# Computed effects of nanobody mutations at the loop and strand face of a chagasin-domain protein

## The target and its site

The target was the proteinase inhibitor I42 chagasin domain-containing protein from *Peteryoungia ipomoeae*, possibly one domain of a longer protein. Chagasin-family proteins are known as inhibitors of papain-like cysteine proteases.

Target sequence: MPLEPEGNFLKTVLVTDADDETLITADLGDVLLVELEENPTTGYRWELTEKGDLPLVTSGFTPPADTAPGAGGLRRFSFDADTAVEHRLIFRLQRAWERPDQFIKSFKVIVRVRDN

The binder was a nanobody of 118 residues, numbered sequentially along the chain.

Starting design: QVQLVETGGGLVQAGGSLRLSCATSGFTDRIYSMGWYRQAPGKERELVASIILGRIIEYADSVKGRFTISRDNAKNTISLEMNSLKPDDTAVYYCNISIKRRGLVDNWGQGTQVTVSS

Structures and outcomes alike, whether gains, losses or ties, were computational estimates, not measurements.

In the starting model, the nanobody sat on a target loop containing N8, F9 and L10 and on neighboring strands. Binder I31 lay on target N8 and F9, and M34, I51 and R71 also met F9. L53 and I56 reached target L33, and L104 reached V57. Charged pairs surrounded this greasy center: binder R55 with target E35, E58 with R76, and K100 with D80. Each trial below changed two binder residues in the parent sequence, the best design at that point.

## The CDR1 tip

Trial 1 tested Y32D/L53F. Y32, in CDR1, packed on target L10, T58 and S78 and hydrogen-bonded to the latter two, while L53, in CDR2, packed on L33. Bottom line on Y32D/L53F: much poorer predicted binding, so the parent sequence stayed. The model gave no reliable placement for either new side chain. A likely factor was the negative charge of D32, introduced close to acidic target D80, but L53F changed at the same time and may have contributed.

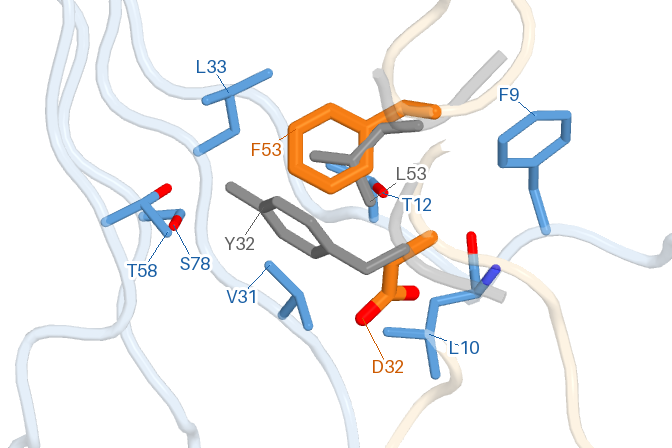
Y32D and L53F laid onto the earlier pose, with the old side chains in gray, the new ones in orange and target residues, including L10, L33, T58 and S78, in blue. Here and below, any dashes link polar atoms that lie close in one sampled model; the discussion ignores those that don't recur across predictions.

Trial 2 tested I31R/S33I, also in CDR1. I31 packed on target N8 and F9, and its backbone hydrogen-bonded with the backbones of N8 and L10; S33 only grazed F9. Carrying I31R/S33I, the binder was probably far weaker than the parent sequence, which was kept. No dependable pose emerged. Replacing a greasy side chain with a charged one beside F9 probably hurt, though the share due to S33I is unknown.

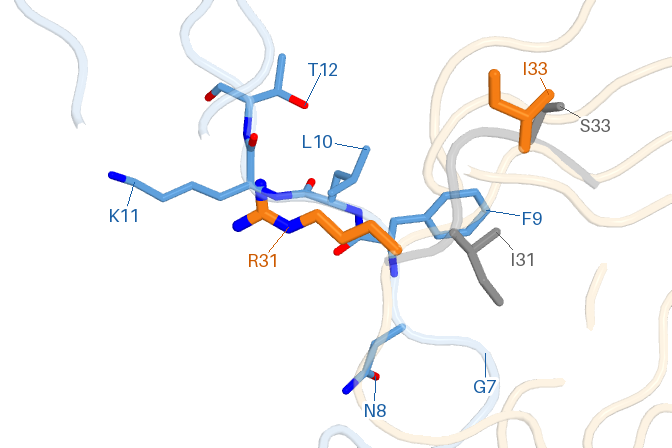
I31R and S33I laid onto the earlier pose, near target N8, F9 and L10.

Trial 3 tested R30M/Y32F. R30 packed on target L10; Y32 had the contacts described in trial 1. R30M/Y32F was likely a wash, and the parent sequence was retained. M30 packed on target N8, F9 and L10, and F32 on L10, V57 and T58. The added nonpolar contact may have offset the hydrogen bonds lost with the tyrosine hydroxyl.

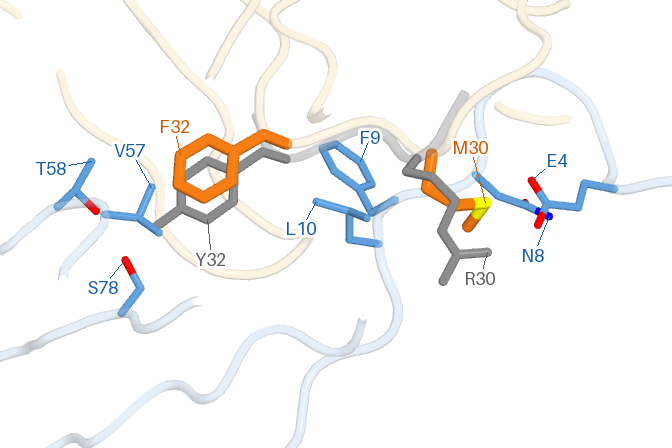
R30M and Y32F beside target residues including N8, F9, L10 and T58.

## The CDR2 turn

Trial 4 tested I51K/G54D. I51 packed on target F9, while G54, lacking a side chain, scarcely met it. Computationally, the binder carrying I51K/G54D bound favorably compared with the parent sequence, and it became the new parent. The contact with F9 changed hands: D54 now packed on it and K51 only brushed it. Binder R55 also gained packing on target E35. These contacts do not clearly explain the gain, and the two mutations were not separated.

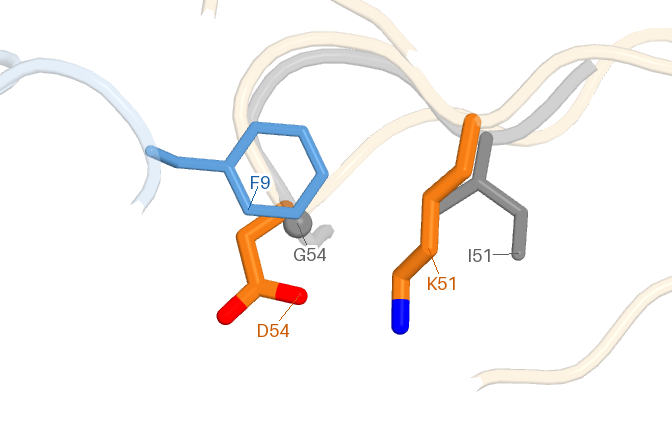
I51K and G54D around target F9.

Trial 5 tested D29L/L53I. D29, in CDR1, made only slight contact with target N8, F9 and L10; L53 packed on V31 and L33. Bottom line on D29L/L53I: far poorer predicted binding, and the parent sequence was unchanged. The interface could not be modeled with confidence. Isoleucine is as greasy as leucine but differently branched, so fit may have mattered at position 53; equally, D29L removed a charge.

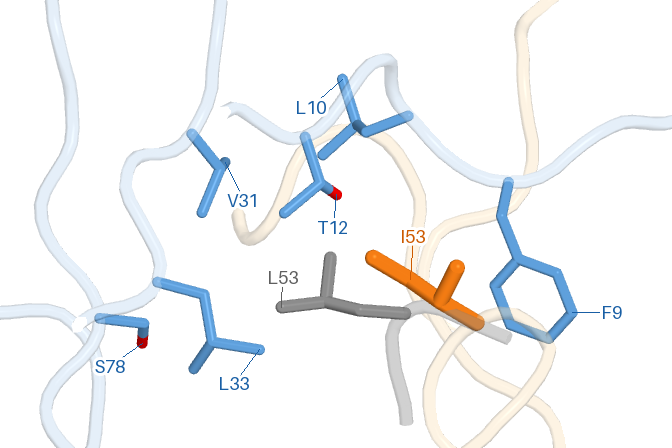
L53I laid onto the earlier pose, near target V31 and L33.

Trial 6 tested D29E/R55F. D29 was again at the edge of the contact, whereas R55 packed on target L14 and E35 and formed a salt bridge with E35. Carrying D29E/R55F, the binder was probably much weaker than the parent sequence, which was kept. The new contacts were too uncertain to read. Phenylalanine cannot pair with an acid, so losing the E35 salt bridge is a plausible cause, but not an isolated one.

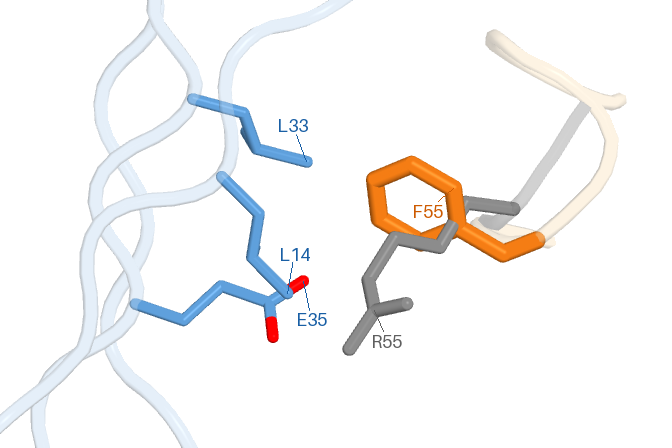
R55F laid onto the earlier pose, near target L14, L33 and E35.

Trial 7 tested D54L/R55K. D54 packed on target F9, and R55 still held E35. D54L/R55K was likely a severe setback, and neither mutation was carried forward. Again, no trustworthy arrangement was found. Lysine keeps the positive charge of R55, so the loss of charge at D54 is the more obvious chemical change, although the trial could not assign blame.

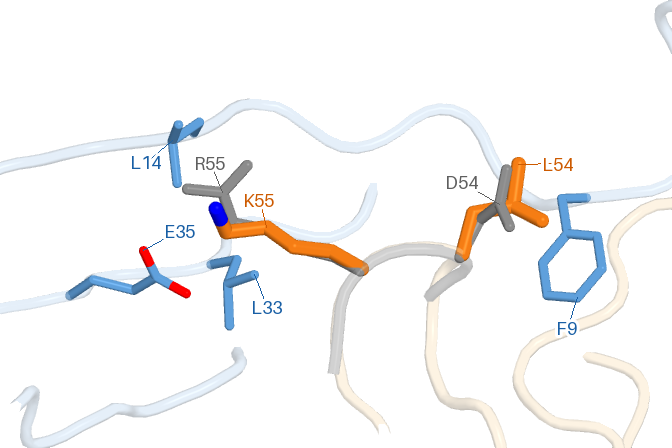
D54L and R55K near target F9, L14, L33 and E35.

## CDR1 and CDR2 across the loop

Trial 8 tested Y32R/L53G. Y32 packed on target L10, V57 and T58 and hydrogen-bonded to T58 and S78; L53 packed on V31 and L33. Computationally, the binder carrying Y32R/L53G bound favorably compared with the parent sequence, and both mutations were carried forward. The whole pose shifted. R32 packed on target L10 and V31 and formed a salt bridge with D80, while G53 made only light contacts. Binder T28 gained hydrogen bonds to G7 and N8, whereas R30 lost one to G29, D54 lost its packing on F9 and R55 its packing on E35. The new opposite-charge pair with D80 probably helped, but the shift and L53G prevent a firm assignment.

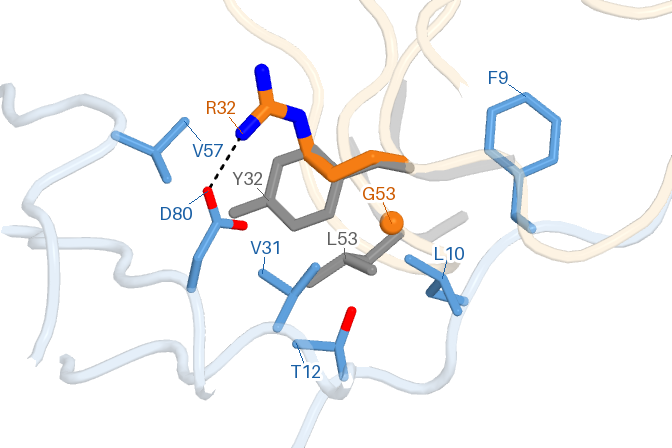
Y32R and L53G in the new pose with the old binder laid over it, near target residues including L10, V31 and D80.

Trial 9 tested T28V/S33W. The backbone of T28 hydrogen-bonded with those of target G7 and N8, and its side chain with the backbone of G7; S33 only skimmed F9. Bottom line on T28V/S33W: far poorer predicted binding, leaving the parent sequence in place. No convincing pose was obtained. Valine cannot make the side-chain hydrogen bond, and tryptophan is far larger than serine; either change could have been responsible.

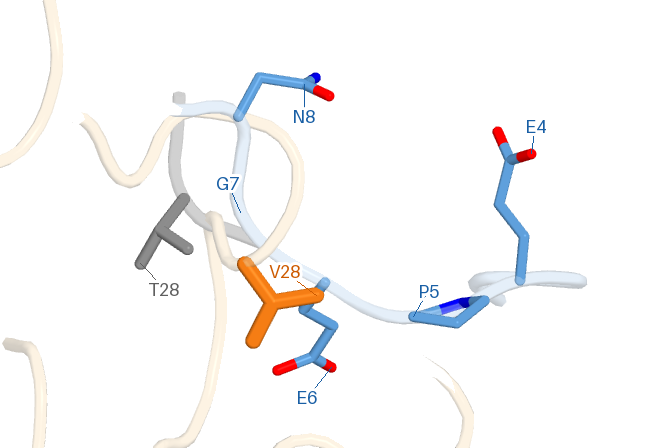
T28V laid onto the earlier pose, near target residues including G7 and N8.

## The CDR2 end and CDR3

Trial 10 tested E58Y/K100R. E58, late in CDR2, hydrogen-bonded to target T58. K100, in CDR3, packed on L10, G29 and D80, hydrogen-bonded to the backbone of G29 and formed salt bridges with D80 and D82. Carrying E58Y/K100R, the binder was probably stronger than the parent sequence, and it took over that role. Y58 packed on target T58, and R100 kept L10 and the salt bridge with D82. Binder K64 gained a hydrogen bond to the backbone of F61, while T28 lost hydrogen bonds to G7 and N8 and N76 lost its packing on E6. The tyrosine ring offered a broader packing surface than glutamate, which may have contributed, but the two mutations cannot be ranked.

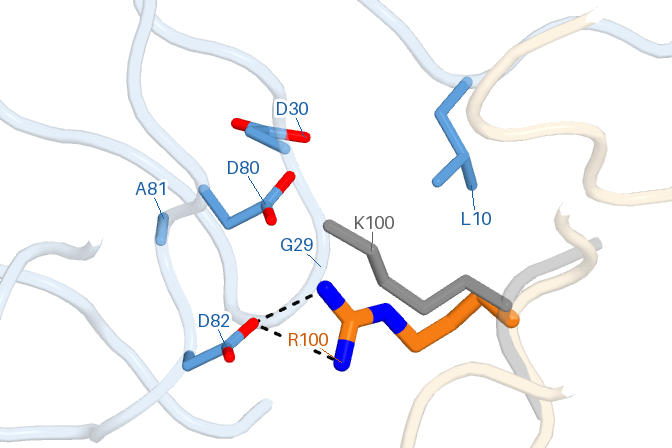
K100R near target residues including L10, G29, D80 and D82.

## CDR1 and its CDR2 neighbors

Trial 11 tested T28V/I31V. T28 now scarcely touched target N8, while I31 packed on N8 and F9 and shared backbone hydrogen bonds with N8 and L10. T28V/I31V was likely a wash, so the parent sequence was retained. V31 reproduced the contacts of I31, and the backbone of V28 hydrogen-bonded to N8. Valine is slightly smaller than isoleucine but equally nonpolar, which fits the small effect.

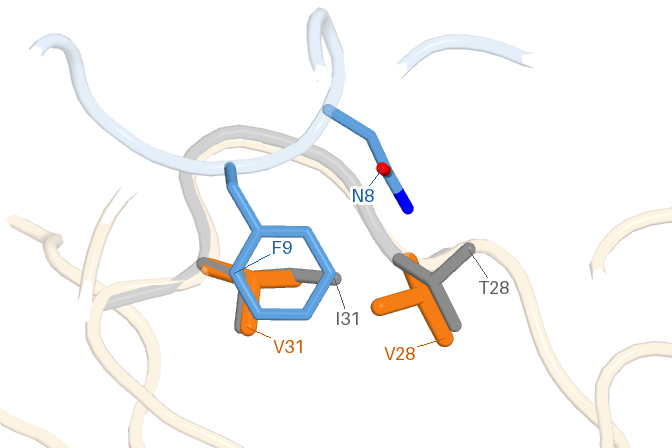
T28V and I31V beside target N8 and F9.

Trial 12 tested D29T/I56Y. D29 had slight contact with target N8, and I56, in CDR2, packed on T12 and L33. Computationally, the binder carrying D29T/I56Y bound comparably to the parent sequence, which remained in use. T29 stayed at the margin, while Y56 kept L33 and exchanged T12 for R76 and S78. That exchange of packing partners may explain the balance.

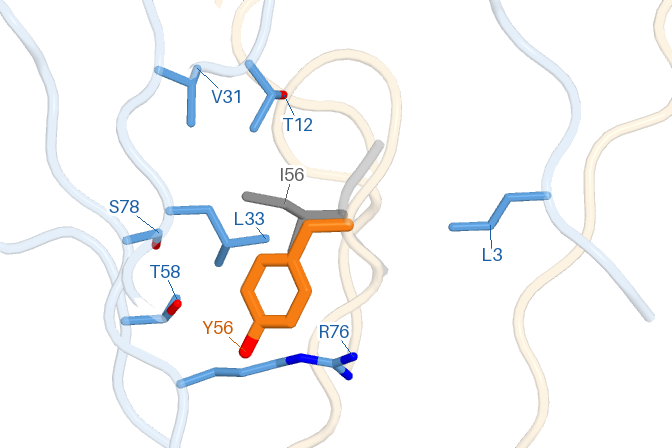
I56Y near target residues including T12, L33, R76 and S78.

Trial 13 tested R32Q/S33A. R32 packed on target L10 and V31 and held D80 in a salt bridge; S33 was at the fringe of F9. Bottom line on R32Q/S33A: far poorer predicted binding, and the parent sequence stood. The model left the new contacts unresolved. Glutamine is polar but uncharged, so it could not replace the salt bridge with D80, a likely cost, though S33A was not tested alone.

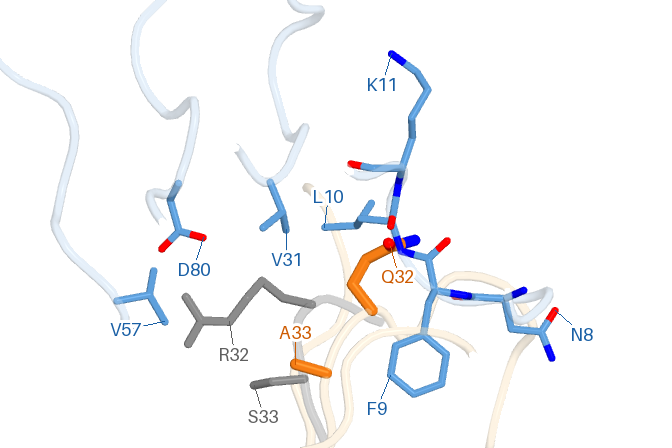
R32Q and S33A laid onto the earlier pose, near target residues including F9, L10, V31 and D80.

## CDR1 with positions 53 and 55

Trial 14 tested D29P/R55G. D29 still made little contact with N8, and R55, in the shifted pose, packed on target T12. Carrying D29P/R55G, the binder was probably weaker than the parent sequence, which was kept. P29 met N8 as lightly as before, and G55 made only faint contact with T12 and R76. Glycine has no side chain to pack on T12, a probable part of the loss; the effect of proline on the loop was not isolated.

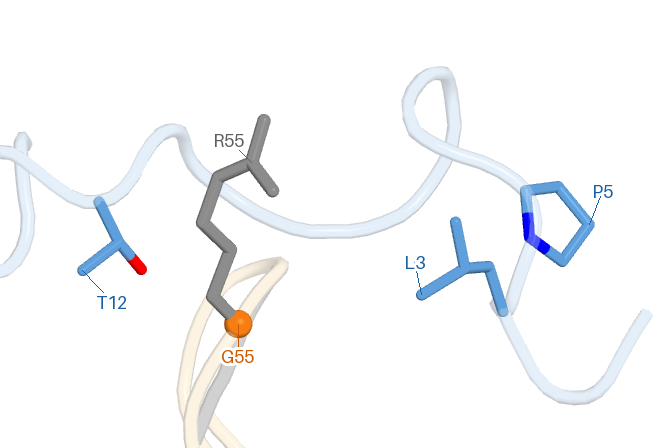
R55G near target L3, P5 and T12.

Trial 15 tested M34I/G53I. M34, in CDR1, packed on target F9, and G53 lay lightly against F9, L10, T12 and V31. M34I/G53I was likely a severe setback, and the parent sequence was unchanged. No pose could be relied on. Isoleucine brought bulk to a position occupied by glycine, which may have disturbed the close approach, but M34I also altered a residue facing F9.

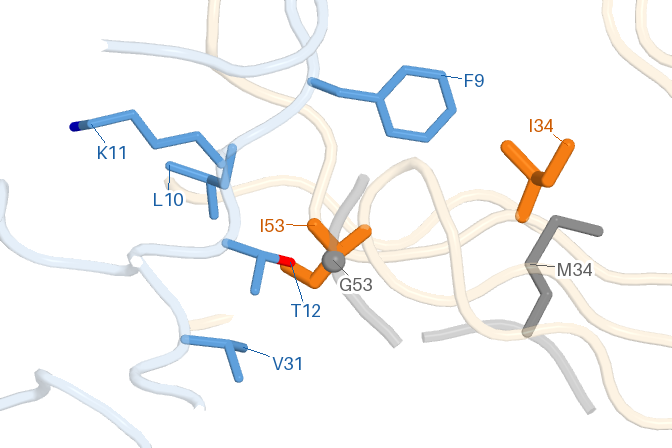
M34I and G53I near target residues including F9, L10, T12 and V31.

Trial 16 tested D29S/G53K. D29 and G53 had the same light contacts as before. Computationally, the binder carrying D29S/G53K bound very unfavorably compared with the parent sequence, and it was not adopted. Its contacts could not be modeled reliably. The long side chain of lysine at position 53 is the likelier problem, since the similar D29T was tolerated in trial 12, but this remains an inference.

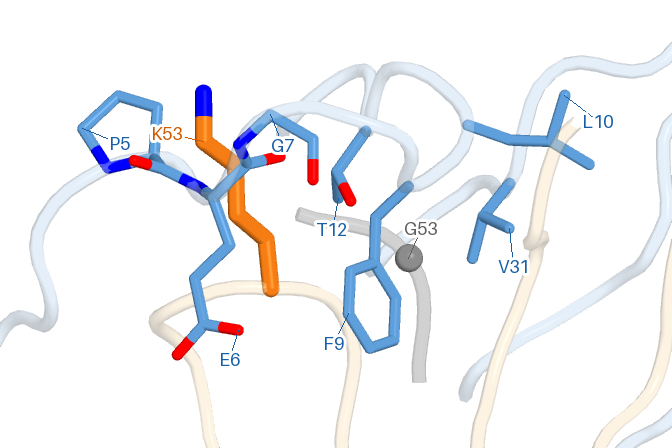
G53K laid onto the earlier pose, near target residues including F9, L10, T12 and V31.

## The best design

The best design was the parent sequence established in trial 10, carrying Y32R/I51K/L53G/G54D/E58Y/K100R relative to the start. It was predicted to bind far better than the starting design, with a confidently modeled interface.

Final design: QVQLVETGGGLVQAGGSLRLSCATSGFTDRIRSMGWYRQAPGKERELVASKIGDRIIYYADSVKGRFTISRDNAKNTISLEMNSLKPDDTAVYYCNISIRRRGLVDNWGQGTQVTVSS

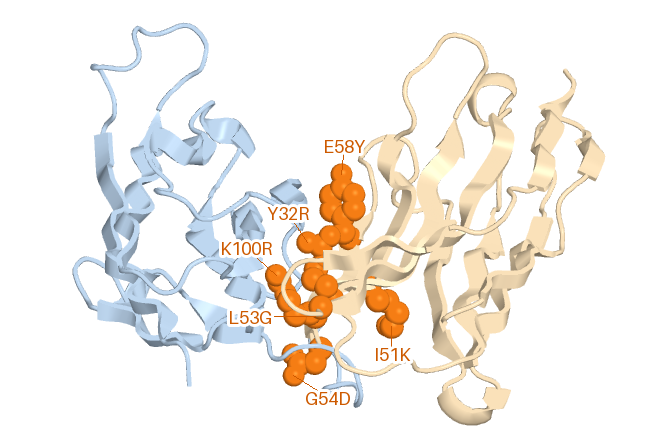
The whole final complex, with the target in pale blue, the binder in pale orange and the side chains that differ from the start as orange spheres.

## What this target wants from a binder

The predictions favored a nonpolar CDR1 center against the target loop. Isoleucine or valine at position 31 suited N8 and F9, while the arginine trial there failed. M34 also packed on F9 and is best kept, although its replacement was tested only alongside G53I.

Around that center, they favored positive charge facing the target's acids. R32 paired with D80 and R100 with D82. At position 32, aspartate and glutamine both appeared in much poorer designs; phenylalanine had matched tyrosine in the earlier pose.

In CDR2, glycine at position 53 and aspartate at position 54 belonged to the best design. There, D54 hydrogen-bonded with L10 and T12 and packed on P5 and K11. Isoleucine and lysine in place of G53 both accompanied large predicted losses, so bulk there is best avoided. R55 is worth keeping: phenylalanine, lysine and glycine all came with losses, never in isolation. Position 56 accepted isoleucine or tyrosine, and Y58 packed usefully on T58.

S33 is best left alone, since every design that changed it fared far worse, always with a second mutation. Position 29 touched little and tolerated threonine, so it offers less to gain.